# Side-chain replacements in a nanobody against a ferredoxin reductase component

The target is the ferredoxin reductase component of 3-ketosteroid-9-alpha-monooxygenase from Mycobacteriaceae.

Target sequence: MPEAGECAAVQTGVEAATVEVDVDGARHRLPWPRDQSLVDTMLDAGIDVPHSCREGHCGSCVATLTSGEVYMGSCDILEPHDRADGLILGCQARPVTPEVHVEF

Starting nanobody, numbered sequentially like the target: ELQLVESGGGLVQAGGSLTVSCAASGFTLRLRTTGWSRQAPGKERELVAAINRLGNIDYADTVKGRFTISRDNAKNTLYLQMNSLKPEDTAMYYCAARRRPRVVFRLEYYDYWGQGTQVTVSG

This is the structural model for those sequences.
Amino acid sequence: MPEAGECAAVQTGVEAATVEVDVDGARHRLPWPRDQSLVDTMLDAGIDVPHSCREGHCGSCVATLTSGEVYMGSCDILEPHDRADGLILGCQARPVTPEVHVEF
Amino acid sequence: ELQLVESGGGLVQAGGSLTVSCAASGFTLRLRTTGWSRQAPGKERELVAAINRLGNIDYADTVKGRFTISRDNAKNTLYLQMNSLKPEDTAMYYCAARRRPRVVFRLEYYDYWGQGTQVTVSG
């Protein structure tokens, strides 16, 4: 499995979740399938995500996890202190808990 | 372990230019809102410039058009280029960073601070 050397916890049994995303003060509540990244979930719902990537997709997609838990397949660009501050990569994140709140 | 270190301050004549810099360690500047504040003698600290992860920039009205914030992601370093300096720009200049990536141009929302670098504008 892809656990060794990666930043994210191993996924538990949540099949689908609800995510509340705050994008510049506008709140959106979305069904969030387990097998879909947060960014893809938002784009499928017609919500513009920050996507001015000049260096790499994950850097522009960074957001703050304010409630709930996510796992990420790769988070090498996040320093330990970034993770302690609640930063997650929207293009890598998948839901762990049934409810997740994220601020962009 | 987390550190913000300013440098490049000094004495400059009115109308002159100066660039101050801030090297960050322990976290990644490009993933956060970061910025510069200043505190003149006897005055409250104020934000002068901020830049977020997307490159969106805000300036205080008092420096707009004269100051330019920028960053070098490869060096994890934030810059403030100051042109057309005035005596009222004399202050201790502080580098700051938010815990969160979203820009907020309000001083109380900045969590990490450097020790400051003095800029003195004579004349």
């Amino acid at each position: 499995m892809p656990e060794a050397g990666e930043c994210a916890a191993v996924q538990t049994g949540v099949e689908a979740a609800t995510v509340e995303v705050d994008v510049d003060g506008a709140r959106h509540r979305l069904p969030w399938p387990r097998d879909q990244s947060l960014v893809d979930t938002m784009l499928d719902a017609g919500i513009d995500v920050p996507h001015s990537c000049r260096e790499g997709h994950c850097g522009s997609c960074v957001a703050t996890l304010t409630s709930g838990e996510v796992y990420m397949g790769s988070c090498d660009i996040l320093e330990p202190h970034d993770r302690a501050d609640g930063l997650i990569l929207g293009c890598q994140a998948r839901p762990v808990t049934p409810e997740v709140h994220v601020e962009f | 372990e987390l550190q913000l270190v300013e440098s490049g301050g000094g004495l400059v004549q009115a109308g002159g230019s100066l660039t101050v810099s801030c090297a960050a360690s322990g976290f990644t500047l490009r993933l956060r809102t970061t910025g510069w504040s200043r505190q003149a003698p006897g005055k409250e600290r104020e934000l002068v410039a901020a830049i977020n992860r997307l490159g969106n920039i805000d300036y205080a009205d008092t420096v707009k058009g004269r100051f330019t914030i920028s960053r070098d992601n490869a060096k994890n370093t934030l810059y403030l280029q100051m042109n057309s300096l005035k005596p009222e720009d004399t202050a201790m200049y502080y580098c700051a960073a938010r815990r969160r990536p979203r820009v907020v141009f309000r001083l109380e929302y900045y969590d990490y601070w450097g020790q400051g670098t003095q800029v003195t504008v004579s004349g």

All structures and binding outcomes described here are computed, not measured.

## Step 1: N52H and R98M

Neither binder N52 (CDR2) nor R98 (CDR3) touches the target consistently. The replacements N52H and R98M leave predicted binding essentially unchanged, so the starting design remains the parent sequence. The new side chains also lack steady contacts, which probably explains the tolerance.

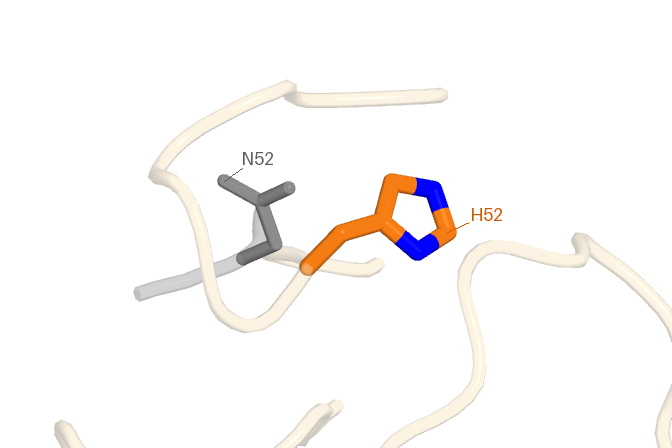
N52H, with the old side chain gray and the new orange; target residues, blue elsewhere, are too distant to appear. Each close-up shows one of several predicted models, with close polar atoms joined by dashes; the discussion ignores those that don't recur across predictions.

## Step 2: L31I and R53I

Binder L31 (CDR1) rests against target G59, V62 and I77, while R53 (CDR2) touches target V62 and hydrogen-bonds to the S60 and V62 backbones. Isoleucine at both positions makes no clear difference to predicted binding and is not kept. I31 trades target I77 for D82 and L87, and I53 lies against S60 and V62, so nonpolar contact may offset the lost hydrogen bonds.

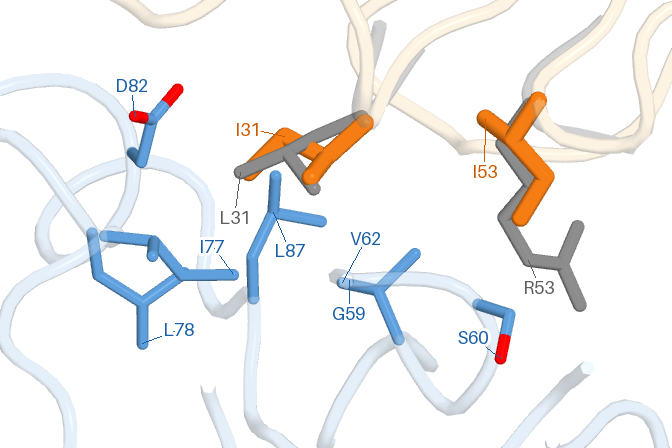
L31I and R53I beside target G59, S60, V62, I77, D82 and L87.

## Step 3: R99N, P101F and Y112Q

In the binder's CDR3, R99 forms a salt bridge with target D85, P101 touches target V62 and A63, and Y112 packs against and hydrogen-bonds to target H81 and D85. Together, the replacements are predicted to weaken binding greatly. No reliable bound arrangement emerges, so contacts cannot show which is responsible.

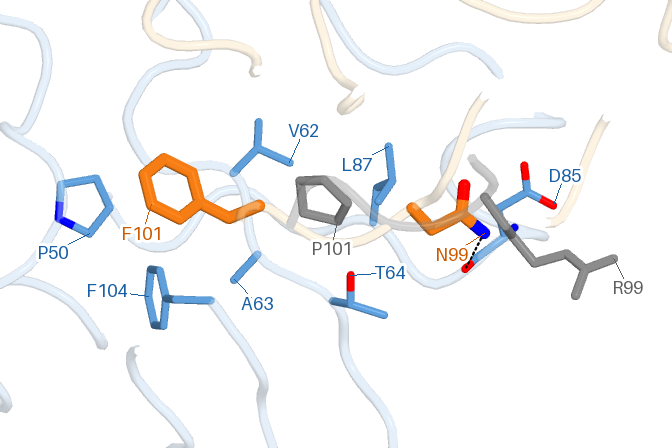
P101F and R99N near target V62, A63, T64 and D85.

## Step 4: R30F and R99N

Binder R30 (CDR1) only grazes target G59 and I77, and R99 pairs with target D85. R30F with R99N is predicted to strengthen binding, and both enter the parent sequence. F30 has no steady contact. N99 stays against D85 and hydrogen-bonds through its backbone to target T64, while binder P101 shifts onto target E103 and F104. A reseated CDR3 may explain the gain, though neither replacement is isolated.

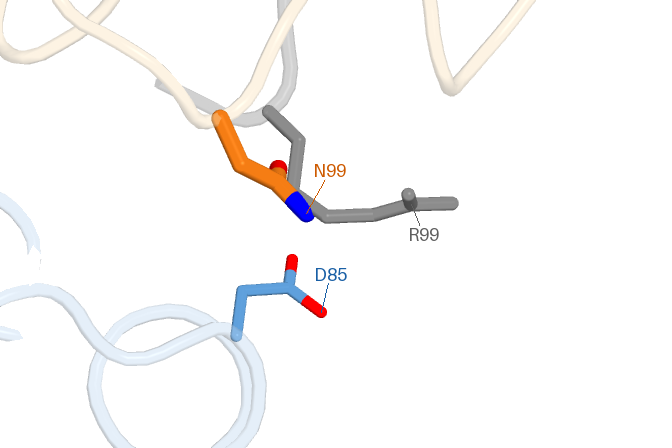
R99N beside target D85.

## Step 5: R100G, R102G and Y112L

In CDR3, binder R100 touches target T66 and forms a salt bridge with E103, R102 brushes target D24 and G25, and Y112 hydrogen-bonds to target D85. Predicted binding weakens sharply with these replacements. The binder cannot be placed confidently, perhaps because the acidic residues lose their partners and the glycines loosen the loop.

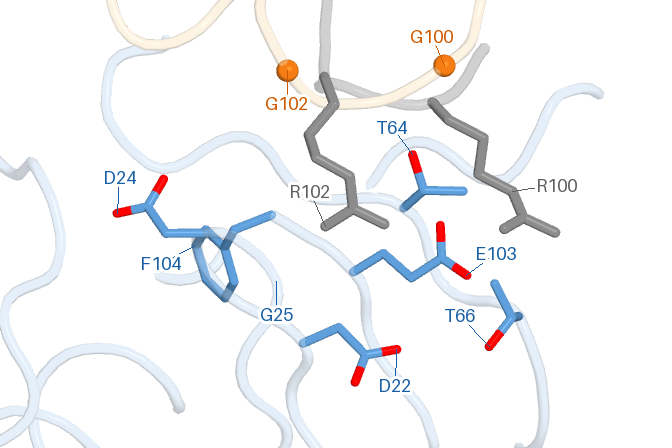
R100G and R102G near target D24, G25, T66 and E103.

## Step 6: R53H and P101S

Binder R53 touches target V62 and bonds to its backbone, while P101 rests on target E103 and F104. R53H with P101S is predicted to weaken binding. H53 touches target S60 and V62 and bonds to the S60 backbone, but S101 only skims V62. Binder L31 and R32 also lose some packing, so a looser overall fit may be the cause.

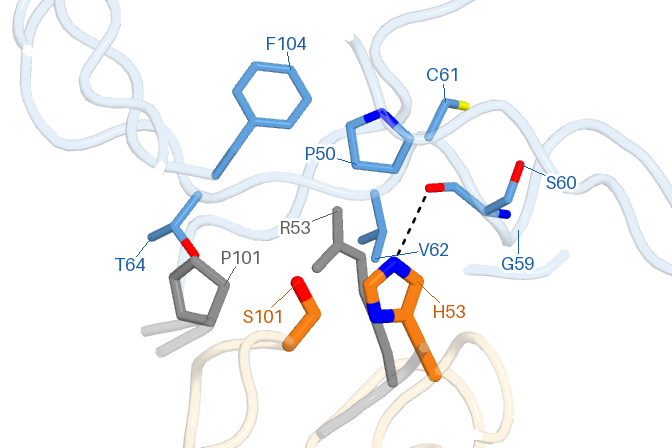
R53H and P101S near target S60, V62, T64 and F104.

## Step 7: N99R and R102K

Binder N99 contacts target T64 and D85, and R102 lightly touches target D24 and G25. Restoring R99 alongside R102K weakens predicted binding. R99 regains the D85 salt bridge but loses the backbone bond to T64, and K102 scarcely reaches target E103. The ion pair apparently does not offset the losses, which include packing by binder R32 and P101.

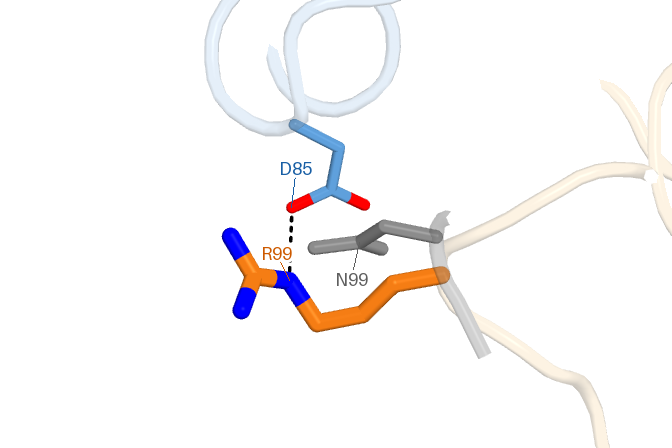
N99R beside target D85.

## Step 8: L31D, L54H and R100S

Binder L31 covers target G59 and V62, L54 (CDR2) meets target P50, and R100 contacts target T66 and E103. These replacements are predicted to weaken binding severely, leaving no dependable model of the complex. Polar side chains plausibly suit the nonpolar leucine sites poorly, and serine cannot keep the E103 salt bridge.

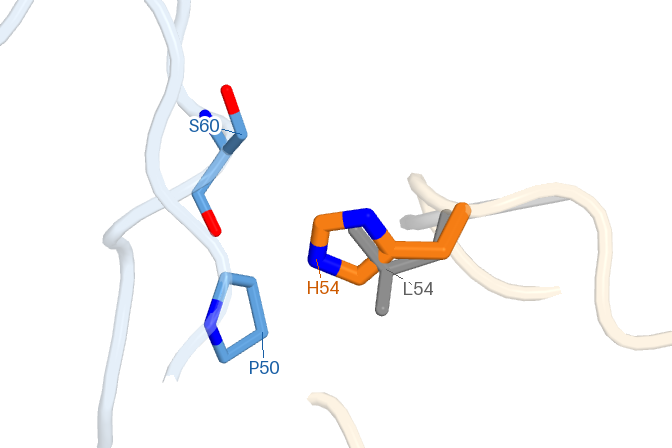
L54H, with the variant overlaid on the parent's pose, near target P50 and S60.

## Step 9: R53Y and N99R

Binder R53 engages target V62, and N99 contacts target T64 and D85. With R53Y and N99R, binding is predicted to weaken. Y53 still touches V62 but drops the bond to its backbone, and R99 again exchanges the T64 bond for a D85 salt bridge. Binder P101 leaves target E103 and F104, suggesting, as in step 7, an unfavorable CDR3 shift.

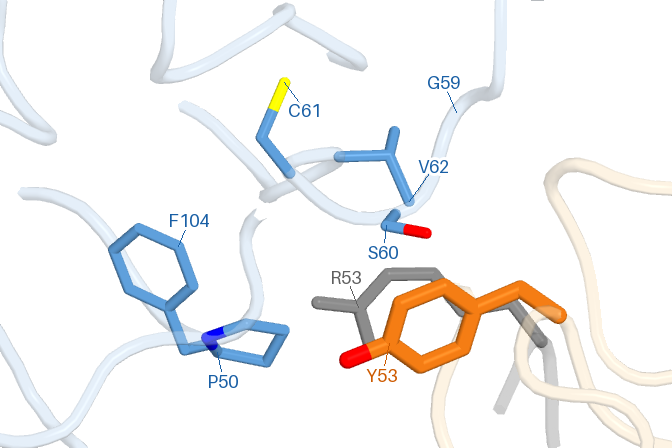
R53Y near target P50, S60 and V62.

## Step 10: R53H, P101S and Y110F

Binder R53 contacts target V62, P101 lies on target E103 and F104, and Y110 (CDR3) has no steady contact. This combination is predicted to strengthen binding and becomes the parent sequence. H53 packs against target S60 and V62, S101 grazes V62, and binder R102 now reaches target E103 and the D22 backbone.

Only Y110F separates this variant from that of step 6, so it accounts for the reversal in this setting. F110 makes no steady contact either, so removing the hydroxyl may act through loop shape.

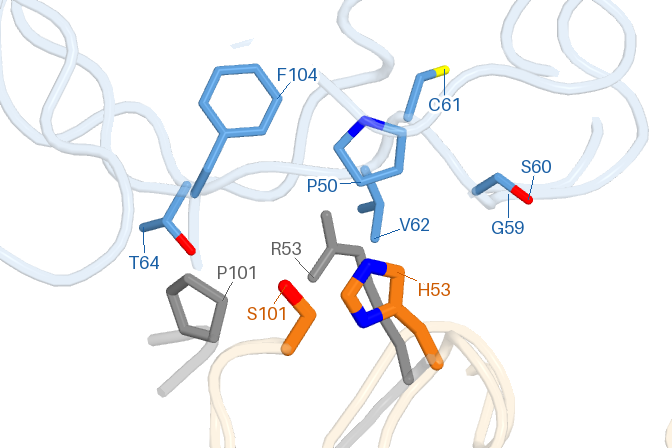
R53H and P101S near target S60, V62, T64 and F104.

## Step 11: N99R, S101P and R102A

Binder N99 touches target D85, and S101 skims target V62. Binder R102 forms salt bridges with target D22 and E103 and bonds to the D22 and F104 backbones. The replacements are predicted to weaken binding. R99 pairs with D85 and P101 meets target V62 and L87, but A102 holds no steady contact. Losing the arginine's polar network probably contributes.

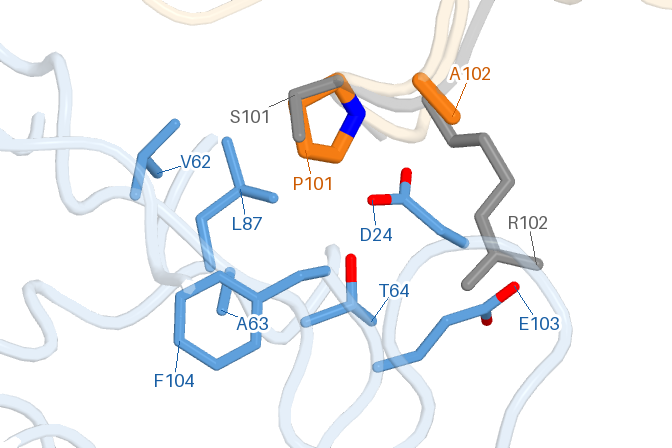
R102A and S101P near target V62, L87, E103 and F104.

## Step 12: N52D and Y109E

Binder N52 and Y109 (CDR3) make no lasting target contact. Making both acidic is predicted to strengthen binding, and the parent sequence takes up both replacements. Neither new residue touches the target steadily, so direct contacts do not explain the gain. The effect may be indirect, as binder G26 gains a backbone bond with target H81, F30 meets target I77, and S101 settles on target V62.

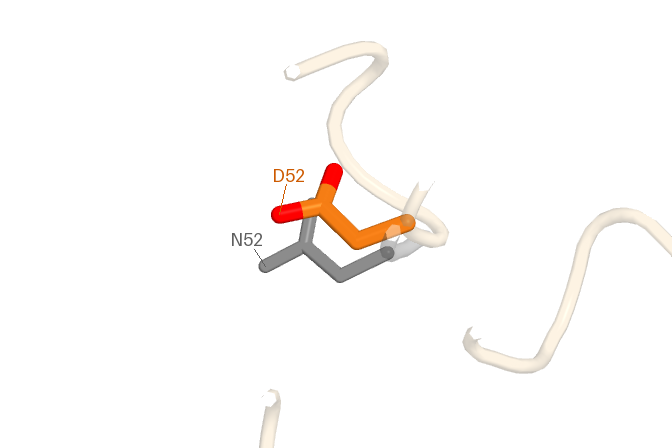
N52D, with no target residue close enough to draw.

## Step 13: F27R and R102Y

Binder F27 (CDR1) brushes target E79, H81 and D82, while R102 pairs with target E103 and bonds to the F104 backbone. Much weaker binding is predicted for F27R with R102Y. R27 gains a salt bridge with target D85, and Y102 touches target P50 and F104. The likely costs are the lost E103 pairing and the detachment of binder L2, G26 and T28 from target H81 and I77.

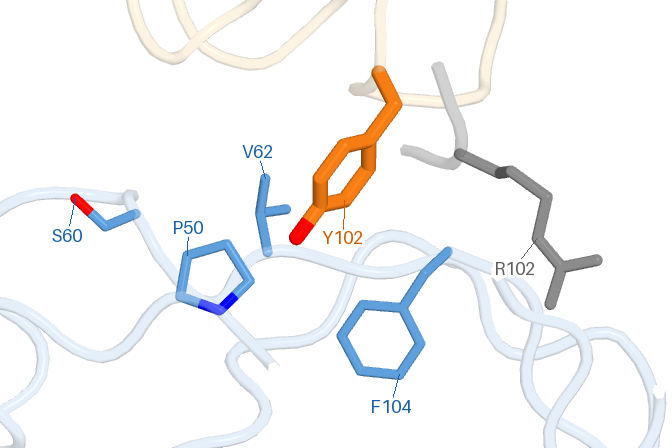
R102Y, with the parent overlaid on the new pose, near target P50 and F104.

## Step 14: R32E and Y112N

Binder R32 (CDR1) forms salt bridges with target D82 and D85 and touches L87, while Y112 bonds to target H81 and D85. The pair of replacements is predicted to weaken binding greatly, and the binder's placement becomes uncertain. Glutamate probably repels the aspartates, and asparagine lacks tyrosine's reach and ring surface.

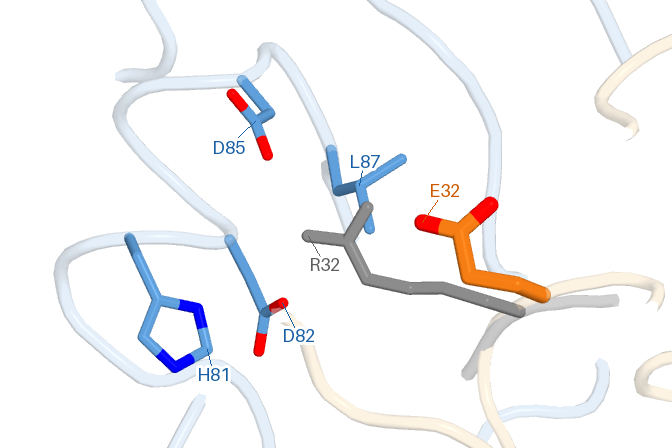
R32E near target H81, D82, D85 and L87.

## Step 15: L31F and N99R

Binder L31 sits against target G59, V62 and I77, and N99 now only grazes target D85. Predicted binding weakens steeply with L31F and N99R. F31 adds target L78, and R99 touches D85 without a salt bridge. Binder G26, T28 and F30 lose contacts with target H81 and I77, so the bulky ring may displace CDR1, although R99 could also contribute.

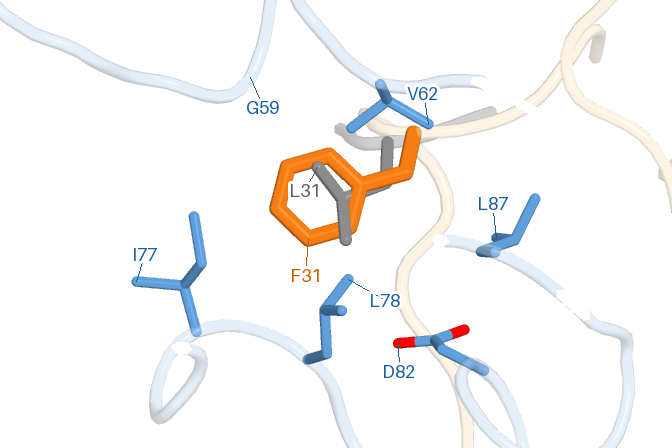
L31F near target G59, V62, I77 and L78.

## Step 16: F30M and H53S

Binder F30 lies against target C58 and I77, and H53 against target S60 and V62. Replacing both rings is predicted to weaken binding. M30 keeps the same partners, whereas S53 exchanges its packing for a bond to the target G59 backbone. Serine may be too small to cover V62.

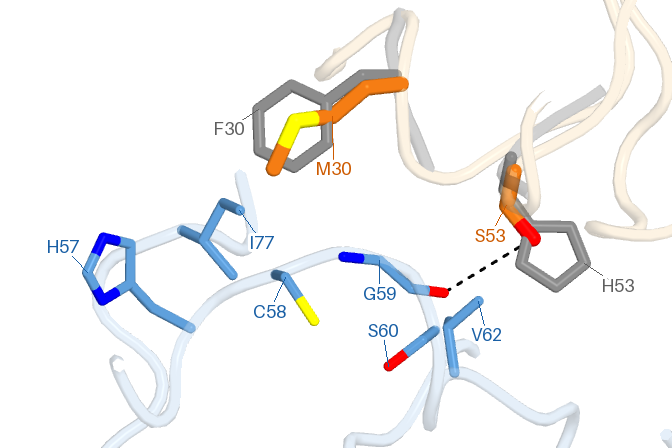
F30M and H53S near target C58, G59, S60, V62 and I77.

## Step 17: R32H and L54N

Binder R32 pairs with target D82 and D85, and L54 covers target P50 and S60. R32H with L54N is predicted to weaken binding drastically, and no trustworthy arrangement results. Short, mostly neutral histidine probably cannot sustain the salt bridges, and asparagine offers P50 little nonpolar surface.

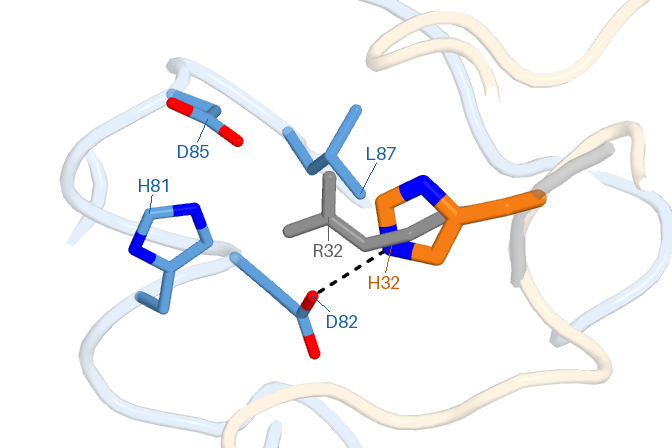
R32H near target H81, D82, D85 and L87.

## What the predictions favor

The best design is that of step 12, which carries R30F, N52D, R53H, R99N, P101S, Y109E and Y110F. Its interface is modelled confidently, and it is predicted to bind far more strongly than the starting design.

Final sequence: ELQLVESGGGLVQAGGSLTVSCAASGFTLFLRTTGWSRQAPGKERELVAAIDHLGNIDYADTVKGRFTISRDNAKNTLYLQMNSLKPEDTAMYYCAARNRSRVVFRLEEFDYWGQGTQVTVSG

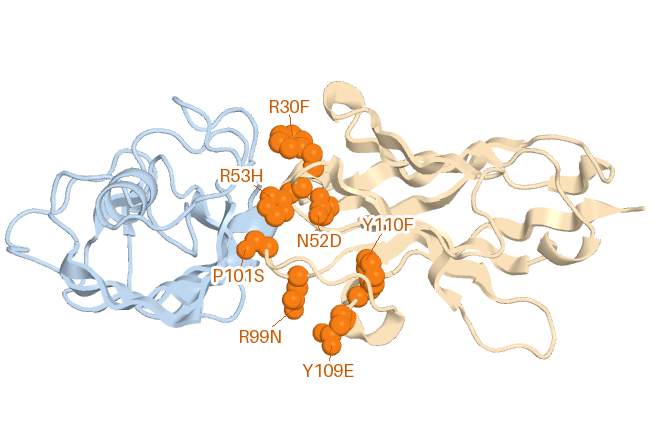
The final complex, with the target pale blue, the binder pale orange and the changed side chains as orange spheres.

The predictions favor arginines facing the target's acidic patches, with binder R32 at target D82 and D85, and binder R100 and R102 at target E103. Binder Y112 supplies a ring and hydrogen bonding at target H81 and D85. They also favor nonpolar binder residues at 30, 31 and 54, covering target C58, I77, V62 and P50, and enough bulk at 53 to reach V62. The small polar binder residues T28 and S101 bond to target D82 and T64, respectively. Binder F110 and the D52/E109 pair are favored without steady contact.

The predictions disfavor removing the charge-pairing arginines at 32, 100 and 102, losing the ring at 112, placing aspartate or phenylalanine at 31, and making 54 polar. Every variant restoring R99 also weakens predicted binding, even when its salt bridge forms. Because the replacements come in groups, most of these single-position preferences remain inferences.